Side-chain requirements of a nanobody against an ArsR-type helix-turn-helix protein

A largely nonpolar stretch of helix, bordered by charged residues and a loop, poses a mixed chemical problem. A binder must fit the hydrophobic side chains closely enough to displace water, while compensating any polar groups that it buries along with them. The target here, an HTH arsR-type domain-containing protein, presented such a site to a series of nanobody variants. None of these molecules was made or assayed, and all structures and binding effects are computational predictions.

The target sequence was: MADLFKALADSTRRIIMDELALRDGQTLFEICGRLAMIHELAMSRQAVSQHLAVLEDAGLVISRREGRYKLHHLDTAPLREIAERWPQTHTNDQGTNQ

The starting nanobody sequence was: EVQLVESGGGLVQPGGSLRLSCAASGFTSNPFYSIHWVRRAPGKGEELVARLSVLFGYTYYADSVKGRFTISADISKNTAYLQMNSLRVEDTAVYYCARRDFLVIGGNFYRTPLHWGQGTLVTVSS

Backbone model:
């Protein structure tokens, strides 16, 4: 399983996740277009595909075939591991975690 | 032949409004382009005022015009606009429309050089 922190460390991969959060379900072509035209990141399809592979290995992107297209979807479920890694305890009278 | 024609410039008092238009002709049907409004004041360099990535609806504005200027496009008319509100003397400049197309070859995006219009003069004075 790929390192979630390694996947998030790269600024290009965070930009890809931001774009998928704005518009989920994109082809590689659409992702490349947004990187080039919005973010001025003129990257080859191969380079972008490698970033997507790292995100998929970390569970942050899920690919699905929908008709003749392979669509990439953002999955933020793994980010709950980061949010829960350093939990804060309740300080109320009951002492229960919520 | 590709052509960009700006219009709508003129003399306006401070606090007034103008709407600039940029009519495109001769371009192929290509959704992969951006529209830029660039201004040049006397004795100053060029300033990118606003940019629109037409397919994605992404907009950029210079800090000097944020909240006062709005870039938009009507794709069916091949025309882009710059709505300029709350105009100030320092907005006085020649305003140029420019378009950058992206070539798509083998699924890769390549930037082309900007195509420029001839400019339209905006003068803001009492």

Residues are numbered sequentially along each chain, without an antibody numbering scheme. In the starting model, binder Phe109 in CDR3 lay against Phe29, Cys32, Gly33, Ala36 and Met37 of the target helix, and binder Phe56 in CDR2 covered target Gly33, Arg34, Met37 and Ile38. The binder's Phe32, Tyr58, Phe102 and Val104 added further packing. Binder Arg51 formed a hydrogen bond to the backbone of target Met37 and a salt bridge with target Glu40, while binder Asn108 bonded to the backbone of target Arg45. Each candidate was built from, and compared with, the best design up to that point, called the parent. All changes were in the binder.

The change F109V was strongly disfavored by the calculation. The parent's phenyl ring had spanned the target helix from Phe29 to Met37, whereas the valine variant could not be placed reliably on the target. A short, branched side chain probably could not cover so broad a surface, despite being hydrophobic.

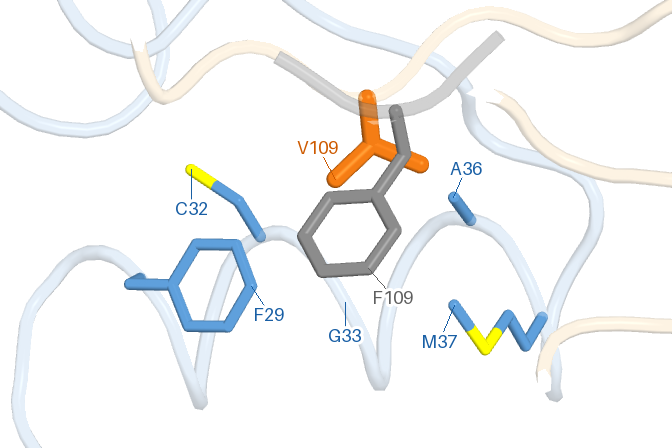
F109V is shown with the old side chain in gray, the new one in orange, and target Phe29, Cys32, Gly33, Ala36 and Met37 in blue. The close-ups each come from a single predicted structure, whose polar contacts are dashed; the text counts only contacts that most of the models share.

With S53A in CDR2, predicted affinity rose, and this candidate became the parent. Serine had only grazed target Met37 and Ile38, while alanine settled against Met37. Removing the hydroxyl plausibly spared the cost of desolvating a polar group beside nonpolar side chains.

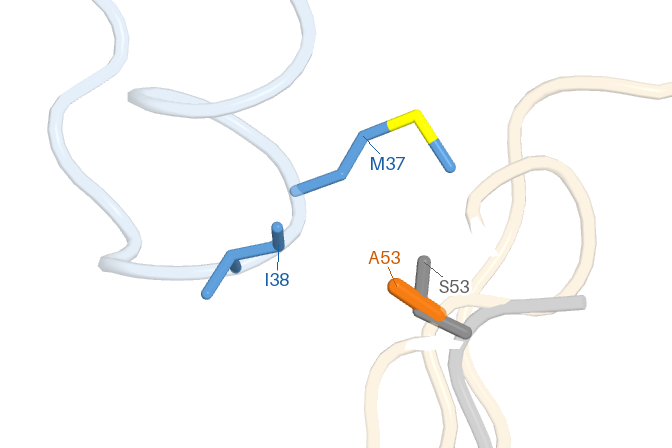
S53A is shown beside target Met37 and Ile38.

Predicted affinity fell sharply with F109N. In this parent the ring rested on target Phe29, Cys32, Gly33 and Ala36, and with asparagine no dependable binding arrangement emerged. A small, well-hydrated amide was presumably a poor substitute for a ring on this nonpolar surface.

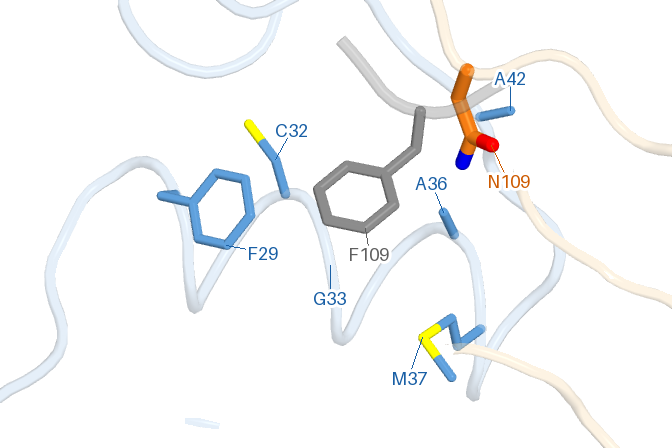
F109N is superimposed on the parent's pose, near target Phe29, Cys32, Gly33, Ala36, Met37 and Ala42.

The paired CDR3 changes F102L and V104L were heavily disfavored. Binder Leu102 still met target Ala36 and Met37, binder Leu104 still met target Phe29, and binder Asn108 gained contact with target Ser44. The contacts therefore did not explain the loss, and neither change could be blamed individually.

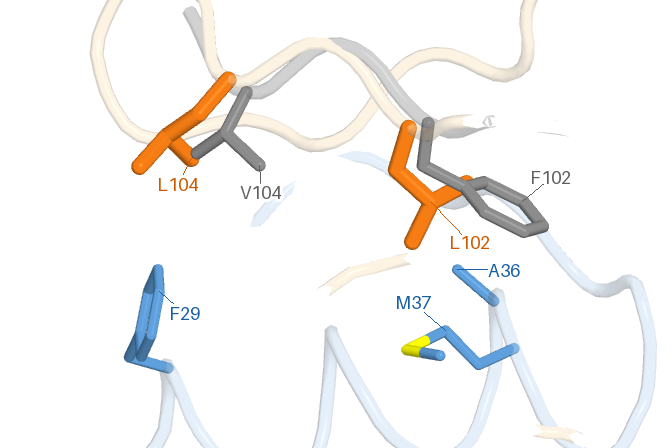
F102L and V104L are shown with target Phe29, Ala36 and Met37.

The calculation favored S34N in CDR1, which was carried forward alongside Ala53. Serine had scarcely reached target Met37, but asparagine formed a hydrogen bond to its backbone. The longer side chain apparently brought a polar group within range of the main chain, a partner that offers little freedom in distance or angle.

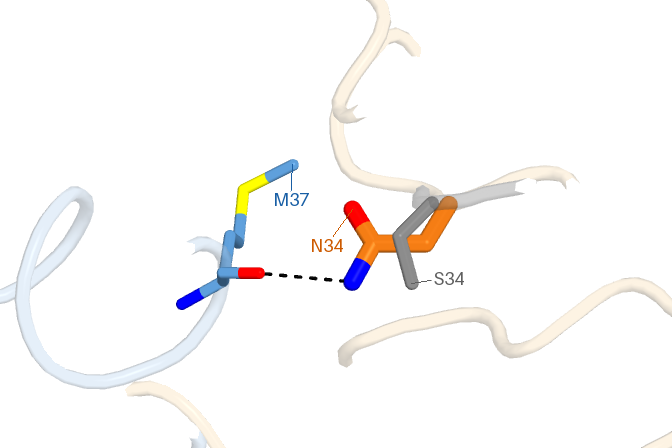
S34N is shown next to target Met37.

N108L produced a large fall in predicted affinity. Asparagine had lain against target Arg45 and bonded to its backbone, whereas leucine, whose side chain cannot form hydrogen bonds, rested on target Ser44. Elsewhere, the backbone of binder Gly106 gained a bond to target Arg45, and target Met37 gained contact with binder Phe109 but lost it with binder Phe32. These gains seemingly did not make up for removing the amide from the target loop.

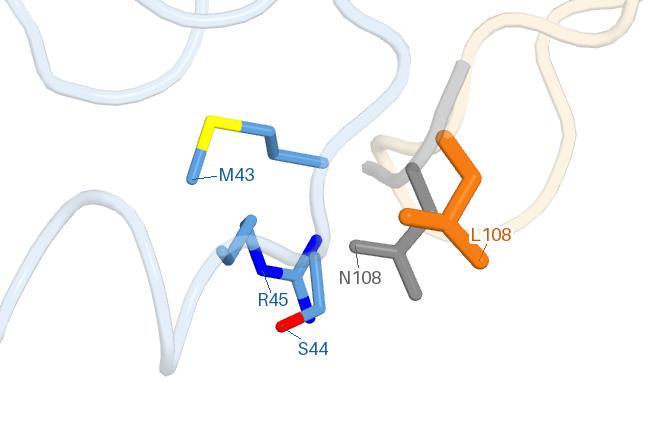
N108L is shown beside target Met43, Ser44 and Arg45.

The candidate combining L55M and F102V was disfavored. Binder Leu55 had been marginally in touch with target Met37, and methionine found no consistent partner. Binder Val102 kept the contact with target Met37 but lost that with Ala36. The backbone of binder Gly106 also bonded to target Arg45, and binder Arg111 met target Glu40. Reduced coverage of the helix may have outweighed these additions, although the two changes were not separated.

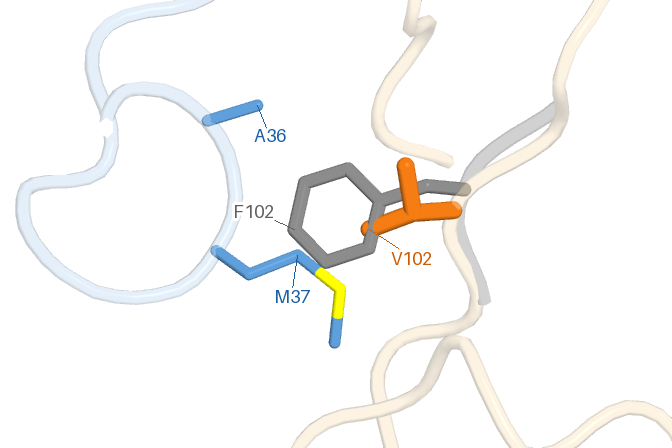
F102V is shown with target Ala36 and Met37.

For N34E, predicted affinity dropped steeply. Glutamate lost the asparagine's hydrogen bond to the backbone of target Met37 and only brushed that residue, which also lost its packing with binder Phe32. If the amide had been donating to a backbone carbonyl, the result is understandable, since a carboxylate has no hydrogen to donate and is costly to bury.

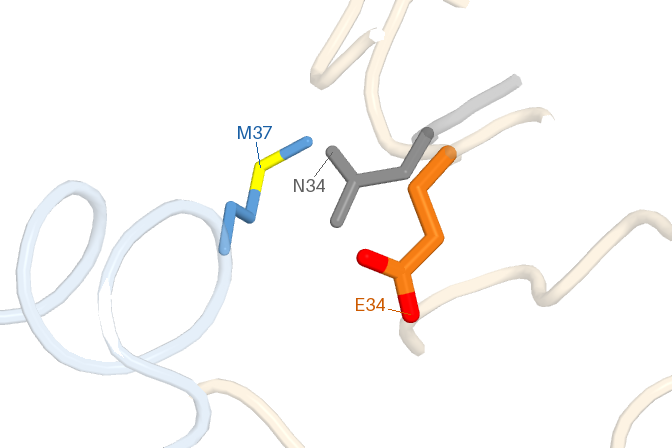
N34E is shown next to target Met37.

F109K was strongly disfavored. The ring's contacts with target Phe29, Cys32, Gly33 and Ala36 gave way to a complex too uncertain to interpret. Lysine is long, but it is also flexible and charged. Together with the valine and asparagine results, this suggested that the site needed a broad nonpolar face, able to lie close to the helix where target Gly33 has no side chain.

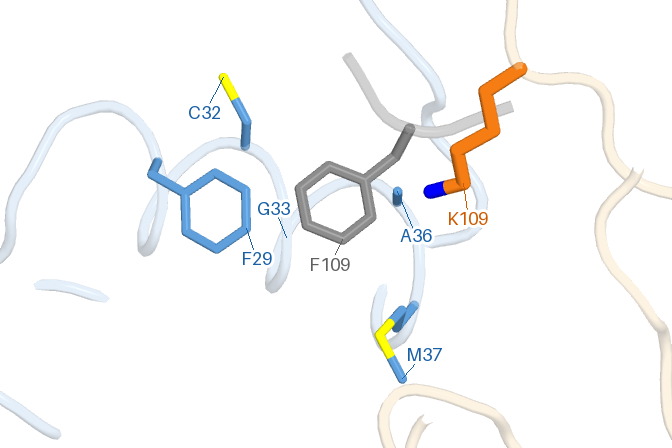
F109K is superimposed on the parent's pose, with target Phe29, Cys32, Gly33, Ala36 and Met37.

When F56Y and R111P were introduced together, predicted affinity rose, and both passed into the new parent. Binder Tyr56 preserved the ring's contacts with target Gly33, Arg34, Met37 and Ile38. Binder Arg111 had only skirted target Glu40 and Ala42, whereas proline sat against Ala42, and binder Phe109 regained contact with target Met37. Proline may have steadied CDR3, and the tyrosine hydroxyl may have suited a partly exposed position, but the gain could be assigned only to the pair.

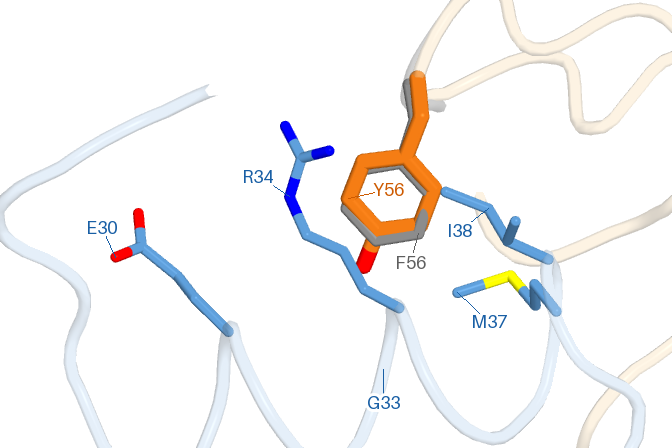
F56Y is shown with target Glu30, Gly33, Arg34, Met37 and Ile38.

N34Y lowered predicted affinity greatly. Asparagine had both touched target Met37 and bonded to its backbone, while tyrosine lay against target Met37 and Glu40 without that bond. Serine, glutamate and tyrosine had thus all lacked the hydrogen bond and ranked below asparagine, which pointed to a need for a donor of suitable length.

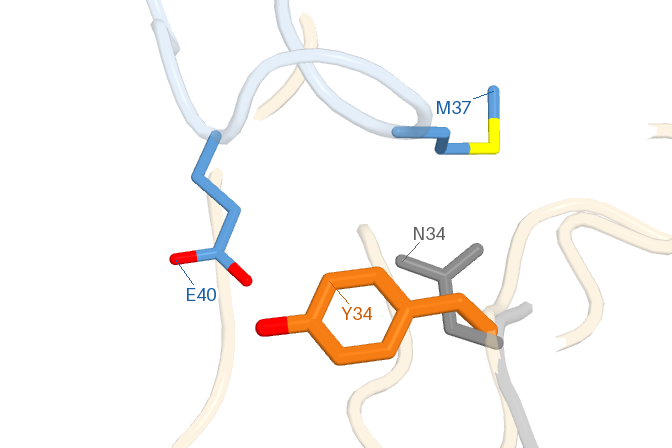
N34Y is shown beside target Met37 and Glu40.

The calculation was essentially indifferent to Y33V, and the parent was retained. Tyrosine and valine each made only glancing contact with target Met37, although binder Phe109 lost its packing on that residue in the variant. The binder's side chain at position 33 appeared to contribute little to the interface.

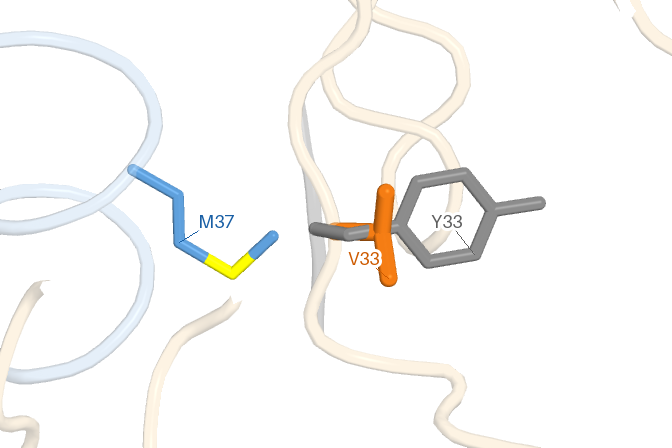
Y33V is shown near target Met37.

Together, F32M and Y56Q were heavily disfavored. Binder Met32 kept contact with target Met37 but exchanged Phe29 for Ile38, and binder Gln56 retained only target Ile38 from the tyrosine's footprint. Binder Arg51 lost its bonds to the backbone of target Met37 and Ile38, and binder Ala53 parted from Met37. New interactions joined binder Asn34 to the backbone of target Ile38, binder Tyr58 to target His39, and binder Arg100 to target Glu40 through a salt bridge. The pattern suggested that the nanobody had shifted on the helix, though this candidate alone could not show which change was responsible.

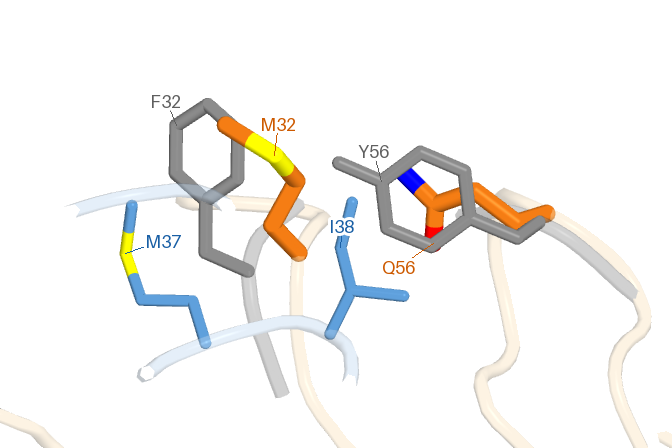
Y56Q and F32M are shown with target Met37 and Ile38, with the parent superimposed on the new pose.

F32Y left predicted affinity about level and was not adopted. Phenylalanine had rested on target Phe29 and Met37, and tyrosine touched both only lightly. Close packing at this binder position therefore seemed dispensable, at least while an aromatic ring remained.

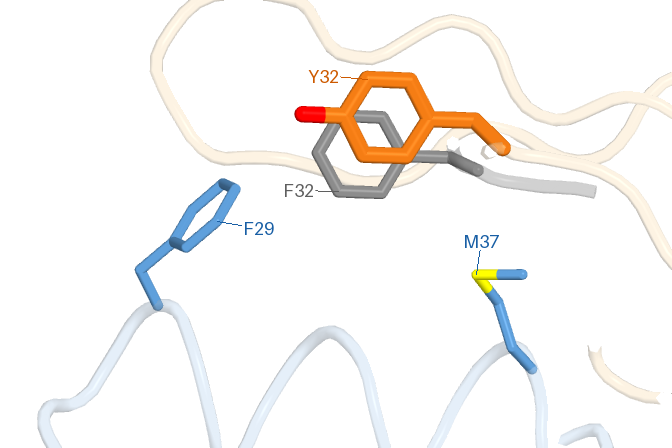
F32Y is shown with target Phe29 and Met37.

With Y56Q alone, predicted affinity fell sharply. Glutamine again kept target Ile38 while giving up Gly33, Arg34 and Met37. Binder Arg51 lost its bond to the backbone of target Met37, binder Ala53 lost its packing there, and the binder's Asn34, Tyr58 and Arg100 made the same new interactions as in the double change. Replacing this ring was thus sufficient for much of the rearrangement, probably because a flexible amide could not hold the same seat on the helix.

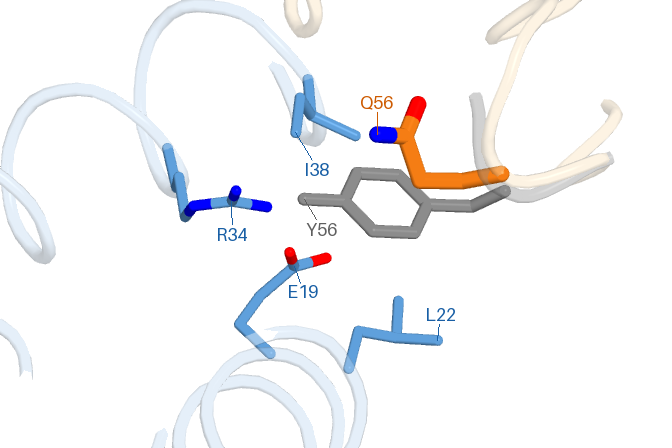
Y56Q is shown with target Glu19, Leu22, Arg34 and Ile38, with the parent superimposed on the new pose.

The combination of R51L and F109Y was strongly disfavored. Binder Arg51 had bonded to the backbone of target Met37 and Ile38 and lain against Glu40, whereas leucine made no lasting contact. Binder Ala53 also lost target Met37, but binder Tyr109 kept all the partners of the phenylalanine. Loss of the arginine was the likelier cause, since its guanidinium group suits the free carbonyls at the end of a helix, although a penalty from the tyrosine hydroxyl could not be excluded.

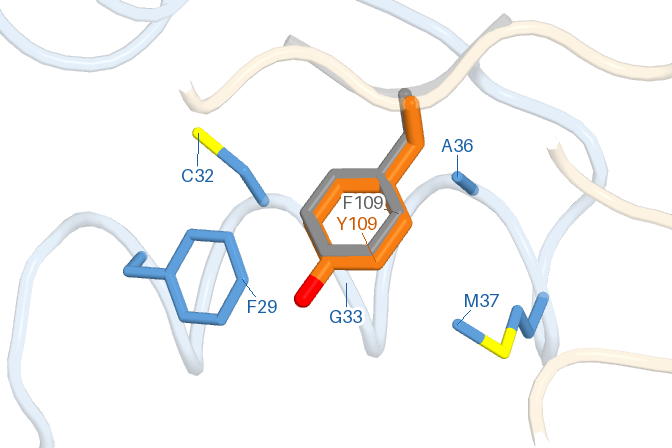
F109Y is shown with target Phe29, Cys32, Gly33, Ala36 and Met37.

The highest-ranked design of the series carried S34N, S53A, F56Y and R111P. Its predicted affinity was far above that of the starting nanobody, and its interface was modelled with confidence.

Its sequence was: EVQLVESGGGLVQPGGSLRLSCAASGFTSNPFYNIHWVRRAPGKGEELVARLAVLYGYTYYADSVKGRFTISADISKNTAYLQMNSLRVEDTAVYYCARRDFLVIGGNFYPTPLHWGQGTLVTVSS

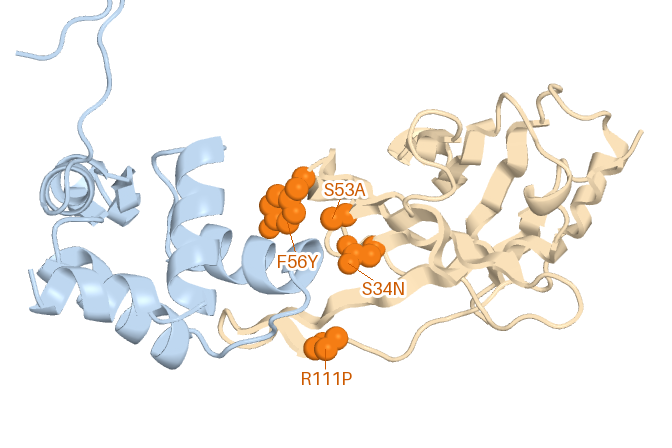
The whole final complex is shown with the target in pale blue, the binder in pale orange, and the side chains that differ from the start as orange spheres.

Overall, the predictions favored a binder that enclosed target Met37 with nonpolar side chains while bonding to the nearby backbone. Aromatic rings at binder positions 109 and 56 appeared to carry the packing, with phenylalanine and tyrosine respectively in the best design, and alanine was preferred to serine at position 53. The binder's Phe102, Val104 and Pro111 were also preferred, though only on the evidence of paired changes. The favored polar residues were binder Asn34 and Arg51 at the end of the helix, the latter likewise judged from a pair, and binder Asn108 at the backbone of target Arg45.

Binder positions 32 and 33 tolerated tyrosine and valine respectively. The calculation disfavored small or nonaromatic polar replacements for the rings at 109 and 56, an acidic or bulky residue at 34, and aliphatic residues in place of those that bonded to the target backbone, even when new contacts formed elsewhere.